The starting design was a 67-residue minibinder that lay with its first and third helices against an Hpt domain-containing protein from Okeania.

The target sequence, possibly one domain of that protein, was: MIVEVIENIRQEVQIEGEADLVTDLIDLFIEDTPQQLLAIKEAIDNSATKTLKKSAHSLRGSSGNLGVVRLAEISAILEQKAKAGTITKAEAETLFTQLENEFIIAKSVLEELQV

The binder began as: HDPKLFLELIDKAKKIKRENPGASDDEKIEKVVKAFYDFLKENGIDDPSEIRMKQKLLPRLERLVVA

Computed backbone of the complex, before any changes:
Amino acid sequence: MIVEVIENIRQEVQIEGEADLVTDLIDLFIEDTPQQLLAIKEAIDNSATKTLKKSAHSLRGSSGNLGVVRLAEISAILEQKAKAGTITKAEAETLFTQLENEFIIAKSVLEELQV
Amino acid sequence: HDPKLFLELIDKAKKIKRENPGASDDEKIEKVVKAFYDFLKENGIDDPSEIRMKQKLLPRLERLVVA
Repeated sequence: MIVEVIENIRQEVQIEGEADLVTDLIDLFIEDTPQQLLAIKEAIDNSATKTLKKSAHSLRGSSGNLGVVRLAEISAILEQKAKAGTITKAEAETLFTQLENEFIIAKSVLEELQV
Repeated sequence: HDPKLFLELIDKAKKIKRENPGASDDEKIEKVVKAFYDFLKENGIDDPSEIRMKQKLLPRLERLVVA
């Protein structure tokens, strides 16, 4: 769960008098994820299966870093199906819509955790 | 893929601090930096976006080990 992971990271890395590292990690994620989503969408639109696998792998990794589990799970499905060559364009578009929705939710939660 | 990889890096840094009480600050920092890049290699972390996010952590790990 996002809240539990973020608060655990904050607690474990806190140094008195130091800036909140968690705010920087959240900013980077919110900044990078739209570009990763765009890369996934373009790969789907172009039927670029190899690029789709790579782009989904990136989002899976960055989502996993902050405990954004739903994004990581959907990205993993997309990555696996692209690797296996078993994904249709319609299926990929459905998963992409889910990624967009889950990012909106995750962004709201992460922004509330920034100090 | 484990959502705890960030916390594992933090735990490694704390272990280095705990296990090297007589080491100089520079020696502890060198161990943390080595452990960080070894961790990336051991876990097959080669994606630039994932590496960039983890690299944000490294300066904080360096300060934790000497704090």

Every structure here was computed, and every change in binding was a prediction rather than a measurement.

On the binder's first helix, Phe6, Leu7, Ile10 and Lys14 followed the target's helix from Asn8 to Val13. On its third, Met53 nestled among target Leu28, Phe29, Asn65 and Leu66, Arg52 paired with target Asp32, and Arg60, Arg63 and Leu64 met the region around the target's Ile15 loop. Each trial mutated the best binder so far, the incumbent, and its mutations were carried forward only if the variant outscored it.

Trial 1 made L64H in the third helix, where the leucine had rested on target Val13 and Ile15. Predicted affinity was lower, and the calculation could not place the variant reliably. With no new contacts to inspect, the likeliest reading was that a polar ring suited these aliphatic side chains poorly.

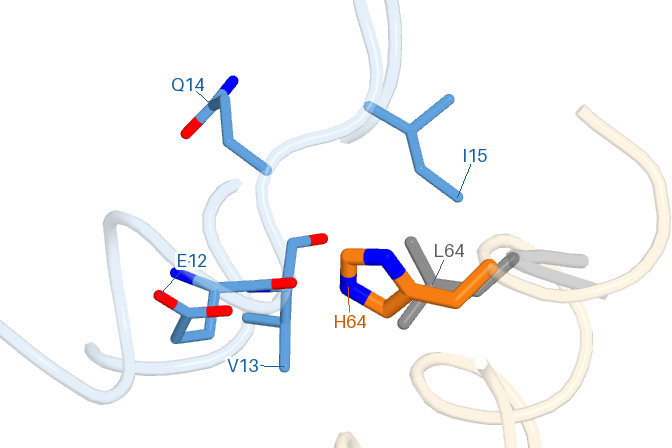
L64H is laid onto the earlier pose, with the old side chain gray, the new one orange, and target Glu12, Val13, Gln14 and Ile15 blue. Dashes in these pictures mark polar contacts in a single prediction; some don't hold up in repeat predictions, and the text doesn't count them.

Trial 2 combined I10L and R52L. Ile10 had touched target Glu12 and Val13, while Arg52 had lain against target Leu28 and formed a salt bridge with Asp32. The variant scored far below the incumbent, and no dependable binding mode emerged. Leucine could not have kept the salt bridge, but the altered branching at position 10 might also have mattered.

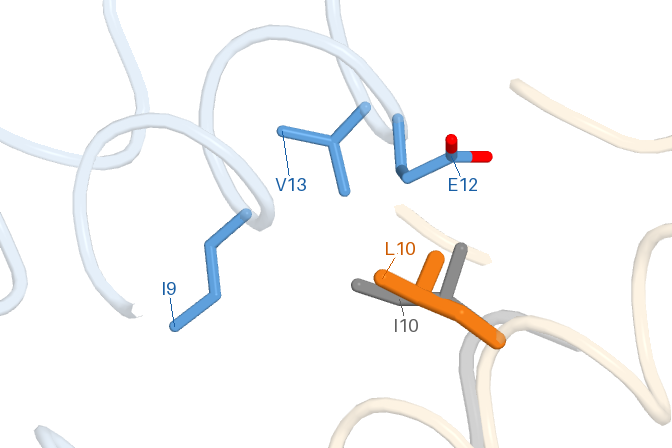
I10L is superimposed on the earlier pose beside target Ile9, Glu12 and Val13.

In trial 3, K54W replaced a third-helix lysine that had hydrogen-bonded to target Asn65. The modelled interface improved, and the variant became the incumbent. Trp54 lay against Asn65, while binder Met53 gained contact with target Ser62, and binder Arg60 with target Val13. Covering the asparagine with a broad ring was perhaps worth more than a hydrogen bond from a flexible lysine.

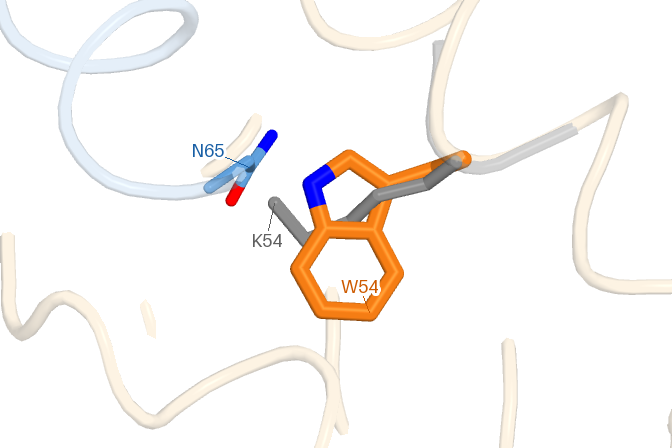
K54W is shown with target Asn65.

Trial 4 tried L7A, at a first-helix leucine that had leaned on target Asn8 and Ile9. The calculation disfavored it. Ala7 touched only target Glu12, and although contacts appeared elsewhere, binder Ile10 lost its packing against Glu12 and Lys14 lost its hydrogen bond and salt bridge there. The leucine's reach probably helped seat this whole stretch of helix.

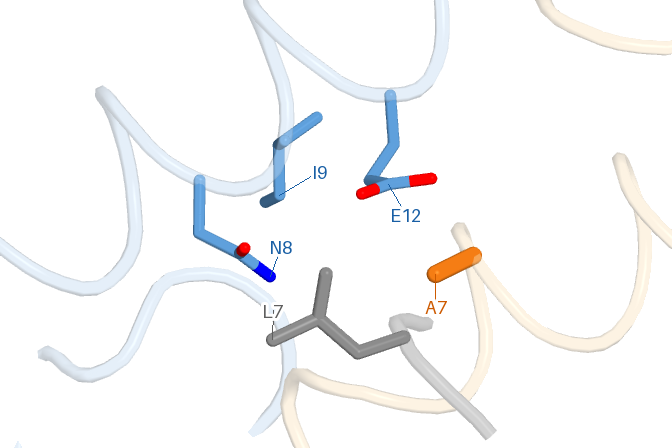
L7A appears beside target Asn8, Ile9 and Glu12.

Trial 5 paired R60M with R63E. The binder's Arg60 had hydrogen-bonded to the target backbone at Val13 and Ala19 and touched Val13, Ile15 and Leu21, and both arginines had formed salt bridges with target Glu18. Predicted affinity was far lower, with no trustworthy placement of the binder. Methionine could not donate those hydrogen bonds, and glutamate probably repelled Glu18, though the two effects could not be separated.

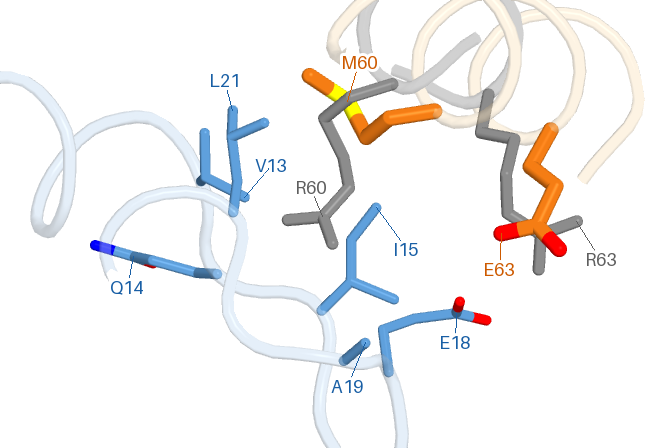
R60M and R63E are shown with target Val13, Ile15, Glu18, Ala19 and Leu21.

Trial 6 brought H1S and S49Y. His1, at the binder's tip, had touched the target's Arg60 and Gly61, and Ser49, in the third helix, had hydrogen-bonded to target Gln36. This variant was predicted to bind better, so both mutations stayed. The backbone of Ser1 hydrogen-bonded to target Asn65, and Tyr49 spread over target Asp32 and Gln36. Binder Pro3 reached target Val5, while Trp54 slipped off Asn65. The gain could have come from the ring's larger surface, the repositioned tip, or both.

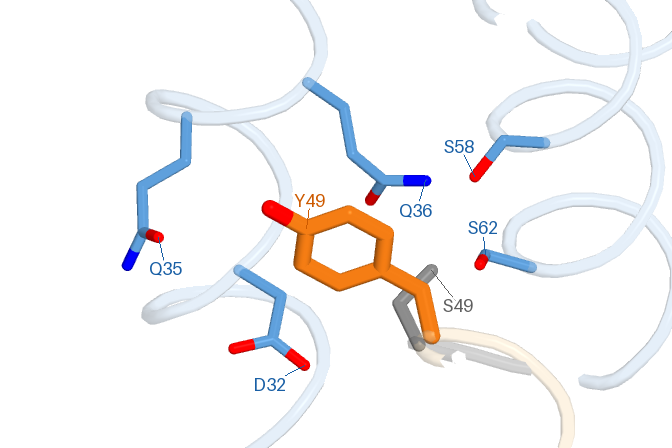
S49Y is drawn with target Asp32, Gln35, Gln36, Ser58 and Ser62.

In trial 7 the mutations were D2H and L7V. Asp2, in the opening loop, had only grazed target Gly64, whereas Leu7 had contacted target Asn8, Ile9 and Glu12. The modelled interface deteriorated. His2 met target Asn65, but Val7 kept only Glu12, and binder Ile10 and Lys14 again lost contacts with that glutamate. The resemblance to L7A suggested that valine was also too short, although D2H could have contributed.

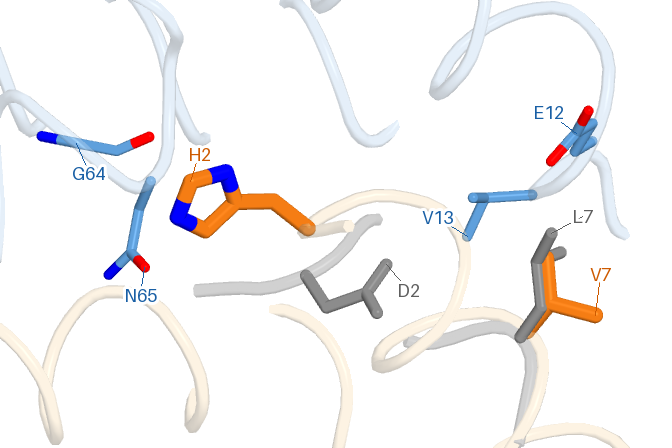
L7V and D2H are shown near target Glu12, Val13, Gly64 and Asn65, with the old binder laid onto the new pose.

Trial 8 introduced K14A and R52A. Lys14 had held target Glu12 by a salt bridge and a hydrogen bond to its backbone, and Arg52 had engaged target Leu28 and Asp32. The pair was strongly disfavored, and the modelled complex was too uncertain to interpret. Removing a charge pair from each of the two contacting helices was a plausible cause, with each one's share unknown.

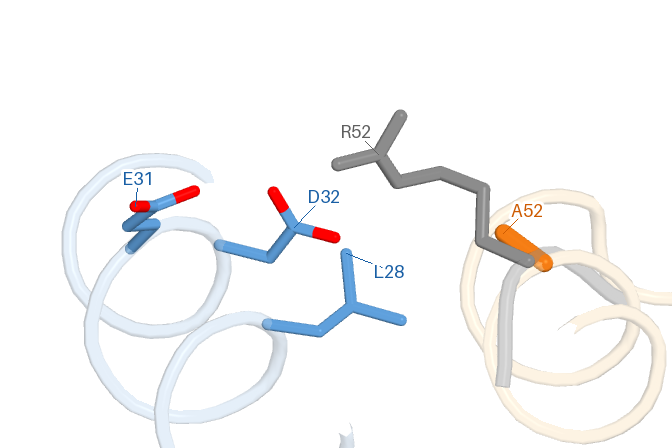
R52A appears with target Leu28, Glu31 and Asp32.

Trial 9 joined S1D to L64Q. The backbone of Ser1 had bonded to target Asn65, and Leu64 had sat against target Ile15. The variant was predicted to bind far worse. Asp1 formed a salt bridge with the target's Arg60, and Gln64 hydrogen-bonded to the backbone of target Glu12. These polar contacts apparently did not repay what was given up, including the hydrophobic packing on Ile15.

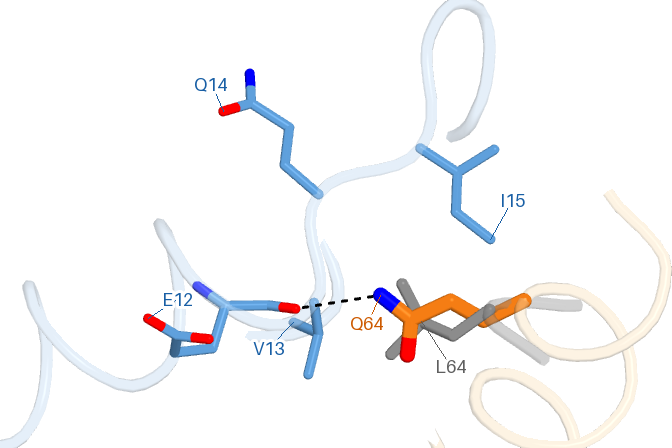
L64Q is shown beside target Glu12, Val13, Gln14 and Ile15.

Trial 10 made K14D and M53D. Lys14 had been paired with target Glu12, and Met53 had been surrounded by target Phe29, Ser62, Asn65 and Leu66. The result scored far below the incumbent and could not be positioned with confidence. One aspartate would have faced a like charge and the other a largely hydrophobic patch, so either could have been costly.

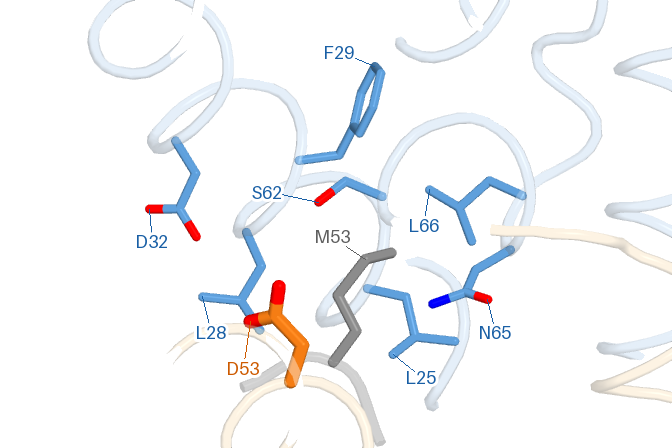
M53D is overlaid on the earlier pose among target Leu25, Leu28, Phe29, Ser62, Asn65 and Leu66.

Trial 11 combined S1D with Y49S, changing the serine whose backbone had bonded to target Asn65 and the tyrosine that had covered target Asp32 and Gln36. Predicted affinity was lower. Asp1 again paired with the target's Arg60, and Ser49 hydrogen-bonded to target Gln36 and Ser58. Binder Trp54 regained target Asn65, but Pro3 left target Val5 and Lys56 left target Leu28. Lost packing may have outweighed the new polar bonds, though neither mutation was tested alone.

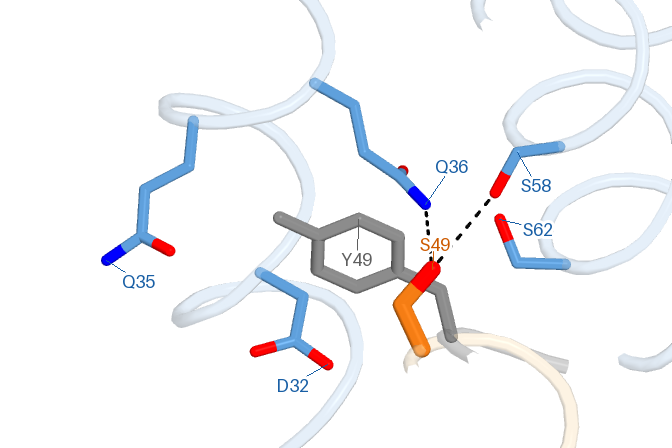
Y49S is drawn with target Asp32, Gln35, Gln36, Ser58 and Ser62.

Trial 12 tried F6M and M53L. Phe6 had touched target Ile9, Leu25 and Asn65, and Met53 had touched target Phe29, Ser62, Asn65 and Leu66. The calculation favored the pair, and both entered the incumbent. Met6 kept only Ile9, while Leu53 settled against target Leu28, Ser62 and Leu66. Binder Glu50 gained a hydrogen bond to target Asn65, and Ala67 reached target Ile15. Both mutations preserved hydrophobic character, and together their new shapes may have let the helices sit more comfortably.

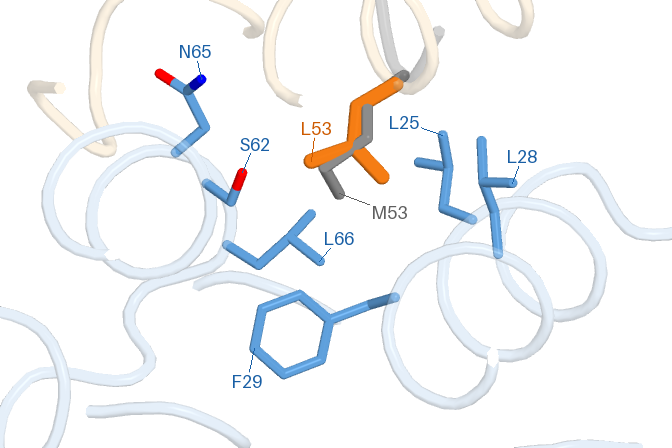
M53L appears among target Leu25, Leu28, Phe29, Ser62, Asn65 and Leu66.

Trial 13 made D11F in the first helix and D38A in the second. Neither aspartate had been in consistent contact with the target. Predicted affinity was essentially unchanged, and the incumbent stayed. Phe11 touched target Glu12, while Ala38 found no lasting partner. A ring beside a charged residue that was already engaged probably had little to add.

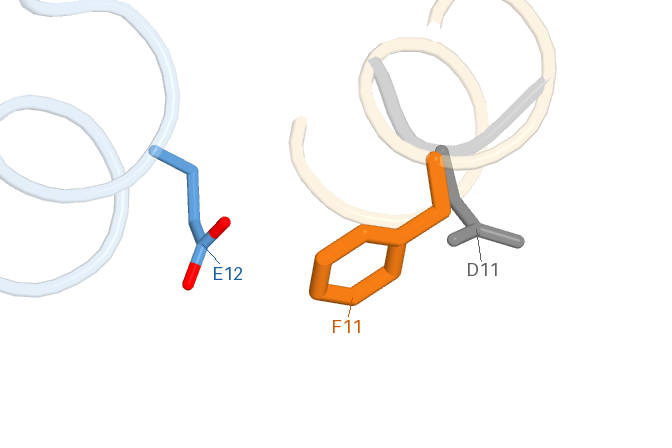
D11F is shown with target Glu12.

In trial 14, K14N and L64Y replaced the lysine holding target Glu12 and the leucine resting on target Val13 and Ile15. The modelled interface deteriorated sharply. Asn14 hydrogen-bonded to Glu12 but offered no salt bridge. Tyr64 kept the leucine's partners, yet binder Ala67 lost Ile15 and binder Leu7 lost Glu12. The missing charge, the bulkier ring, or both could have been responsible.

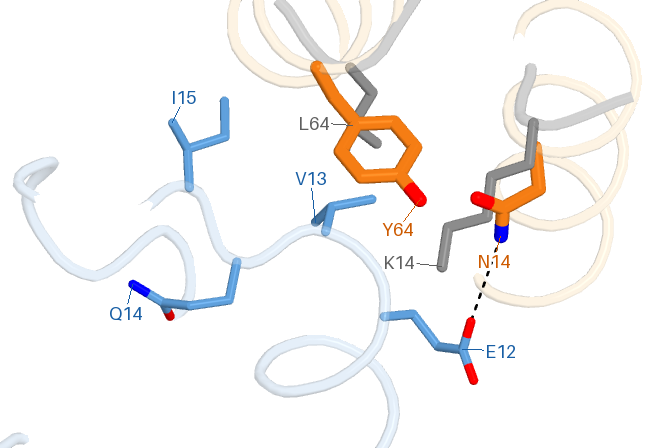
L64Y and K14N are drawn beside target Glu12, Val13, Gln14 and Ile15.

Trial 15 paired P3N with R60M. Pro3 had touched target Val5, and the binder's Arg60 had bonded to the backbone of target Val13 and Ala19 while lying against Val13, Ile15 and Leu21. The variant scored below the incumbent. Asn3 kept Val5 and added a hydrogen bond between its backbone and that of target Gly64. Met60 touched target Val13, Leu21 and Leu25, and binder Leu64 lost Ile15. A looser hold on the target's loop was a plausible reason, though losing the proline's rigidity might also have counted.

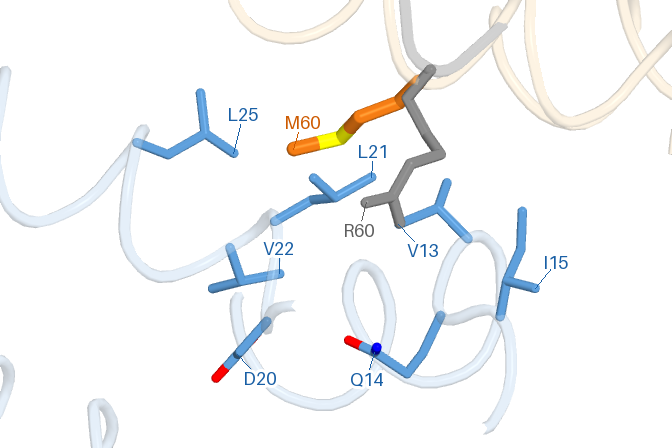
R60M appears with target Val13, Ile15, Leu21 and Leu25.

Trial 16 tested D11F alone, at the aspartate that had lacked a steady partner. It scored about level with the incumbent and was not kept. Phe11 again met target Glu12, apparently to little effect, and comparison with trial 13 suggested that D38A had been neutral too.

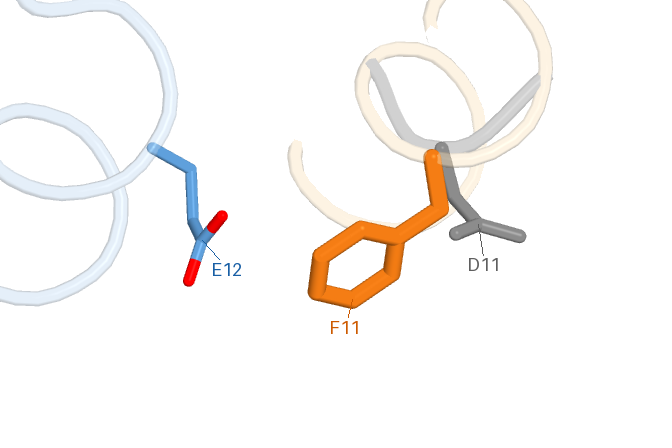
D11F is drawn next to target Glu12.

Trial 17 introduced S1G and K56R. Ser1 had by then come to rest on target Gly61, and Lys56 had lain across target Leu25 and Leu28. The calculation showed no clear preference, so the incumbent remained. Gly1 only brushed the target's Arg60, Gly61, Gly64 and Asn65, while Arg56 kept both leucines, probably because either long side chain could supply that packing.

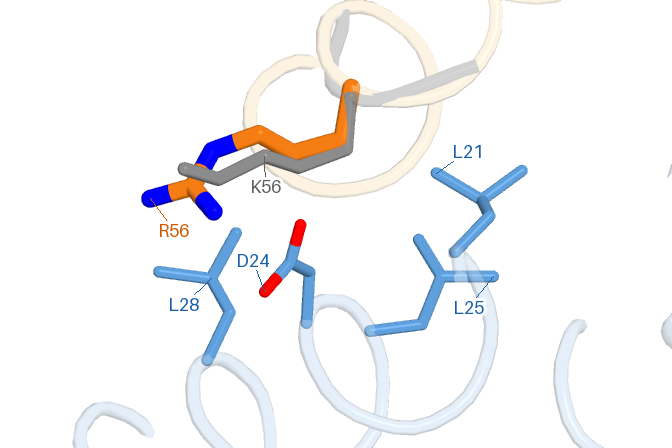
K56R is shown with target Leu21, Asp24, Leu25 and Leu28.

The best design overall was therefore the one from trial 12, carrying H1S, F6M, S49Y, M53L and K54W. It was predicted to bind far better than the start, with a confidently modelled interface.

Its sequence was: SDPKLMLELIDKAKKIKRENPGASDDEKIEKVVKAFYDFLKENGIDDPYEIRLWQKLLPRLERLVVA

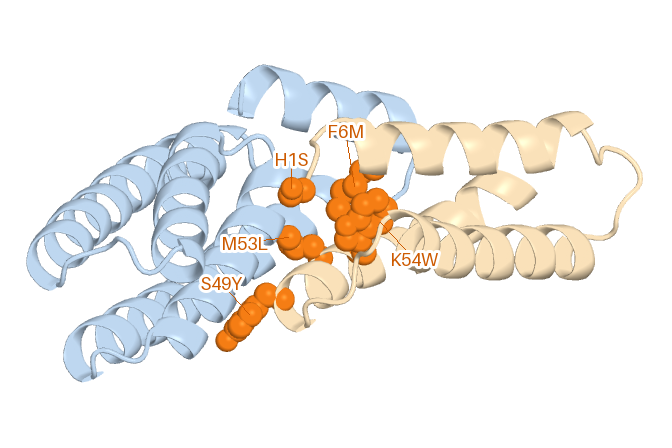
The whole final complex is shown with the target pale blue, the binder pale orange, and side chains that differ from the start as orange spheres.

What, then, did this target want from a binder? The predictions favored well-fitted hydrophobic side chains: Leu7 against target Asn8 and Ile9, Leu53 against target Leu28 and Leu66, and Leu64 against target Val13 and Ile15. They also favored tryptophan at position 54, beside target Asn65, the only gain traced to a single mutation. Tyr49 was favored together with Ser1, and Leu53 together with Met6.

Around that packing, the preferred designs kept positive side chains facing an acidic surface, with Lys14 at target Glu12, Arg52 at target Asp32 and Arg63 at target Glu18, while the binder's Arg60 held the target backbone at Val13 and Ala19. The evidence for these, as for Ile10, came from paired mutations. Positions 11, 38 and 56 tolerated what was tried. The predictions argued against shortening Leu7 or putting polar or aromatic side chains at position 64, and against combinations that removed those positive charges or placed an acid at binder position 1, 14, 53 or 63.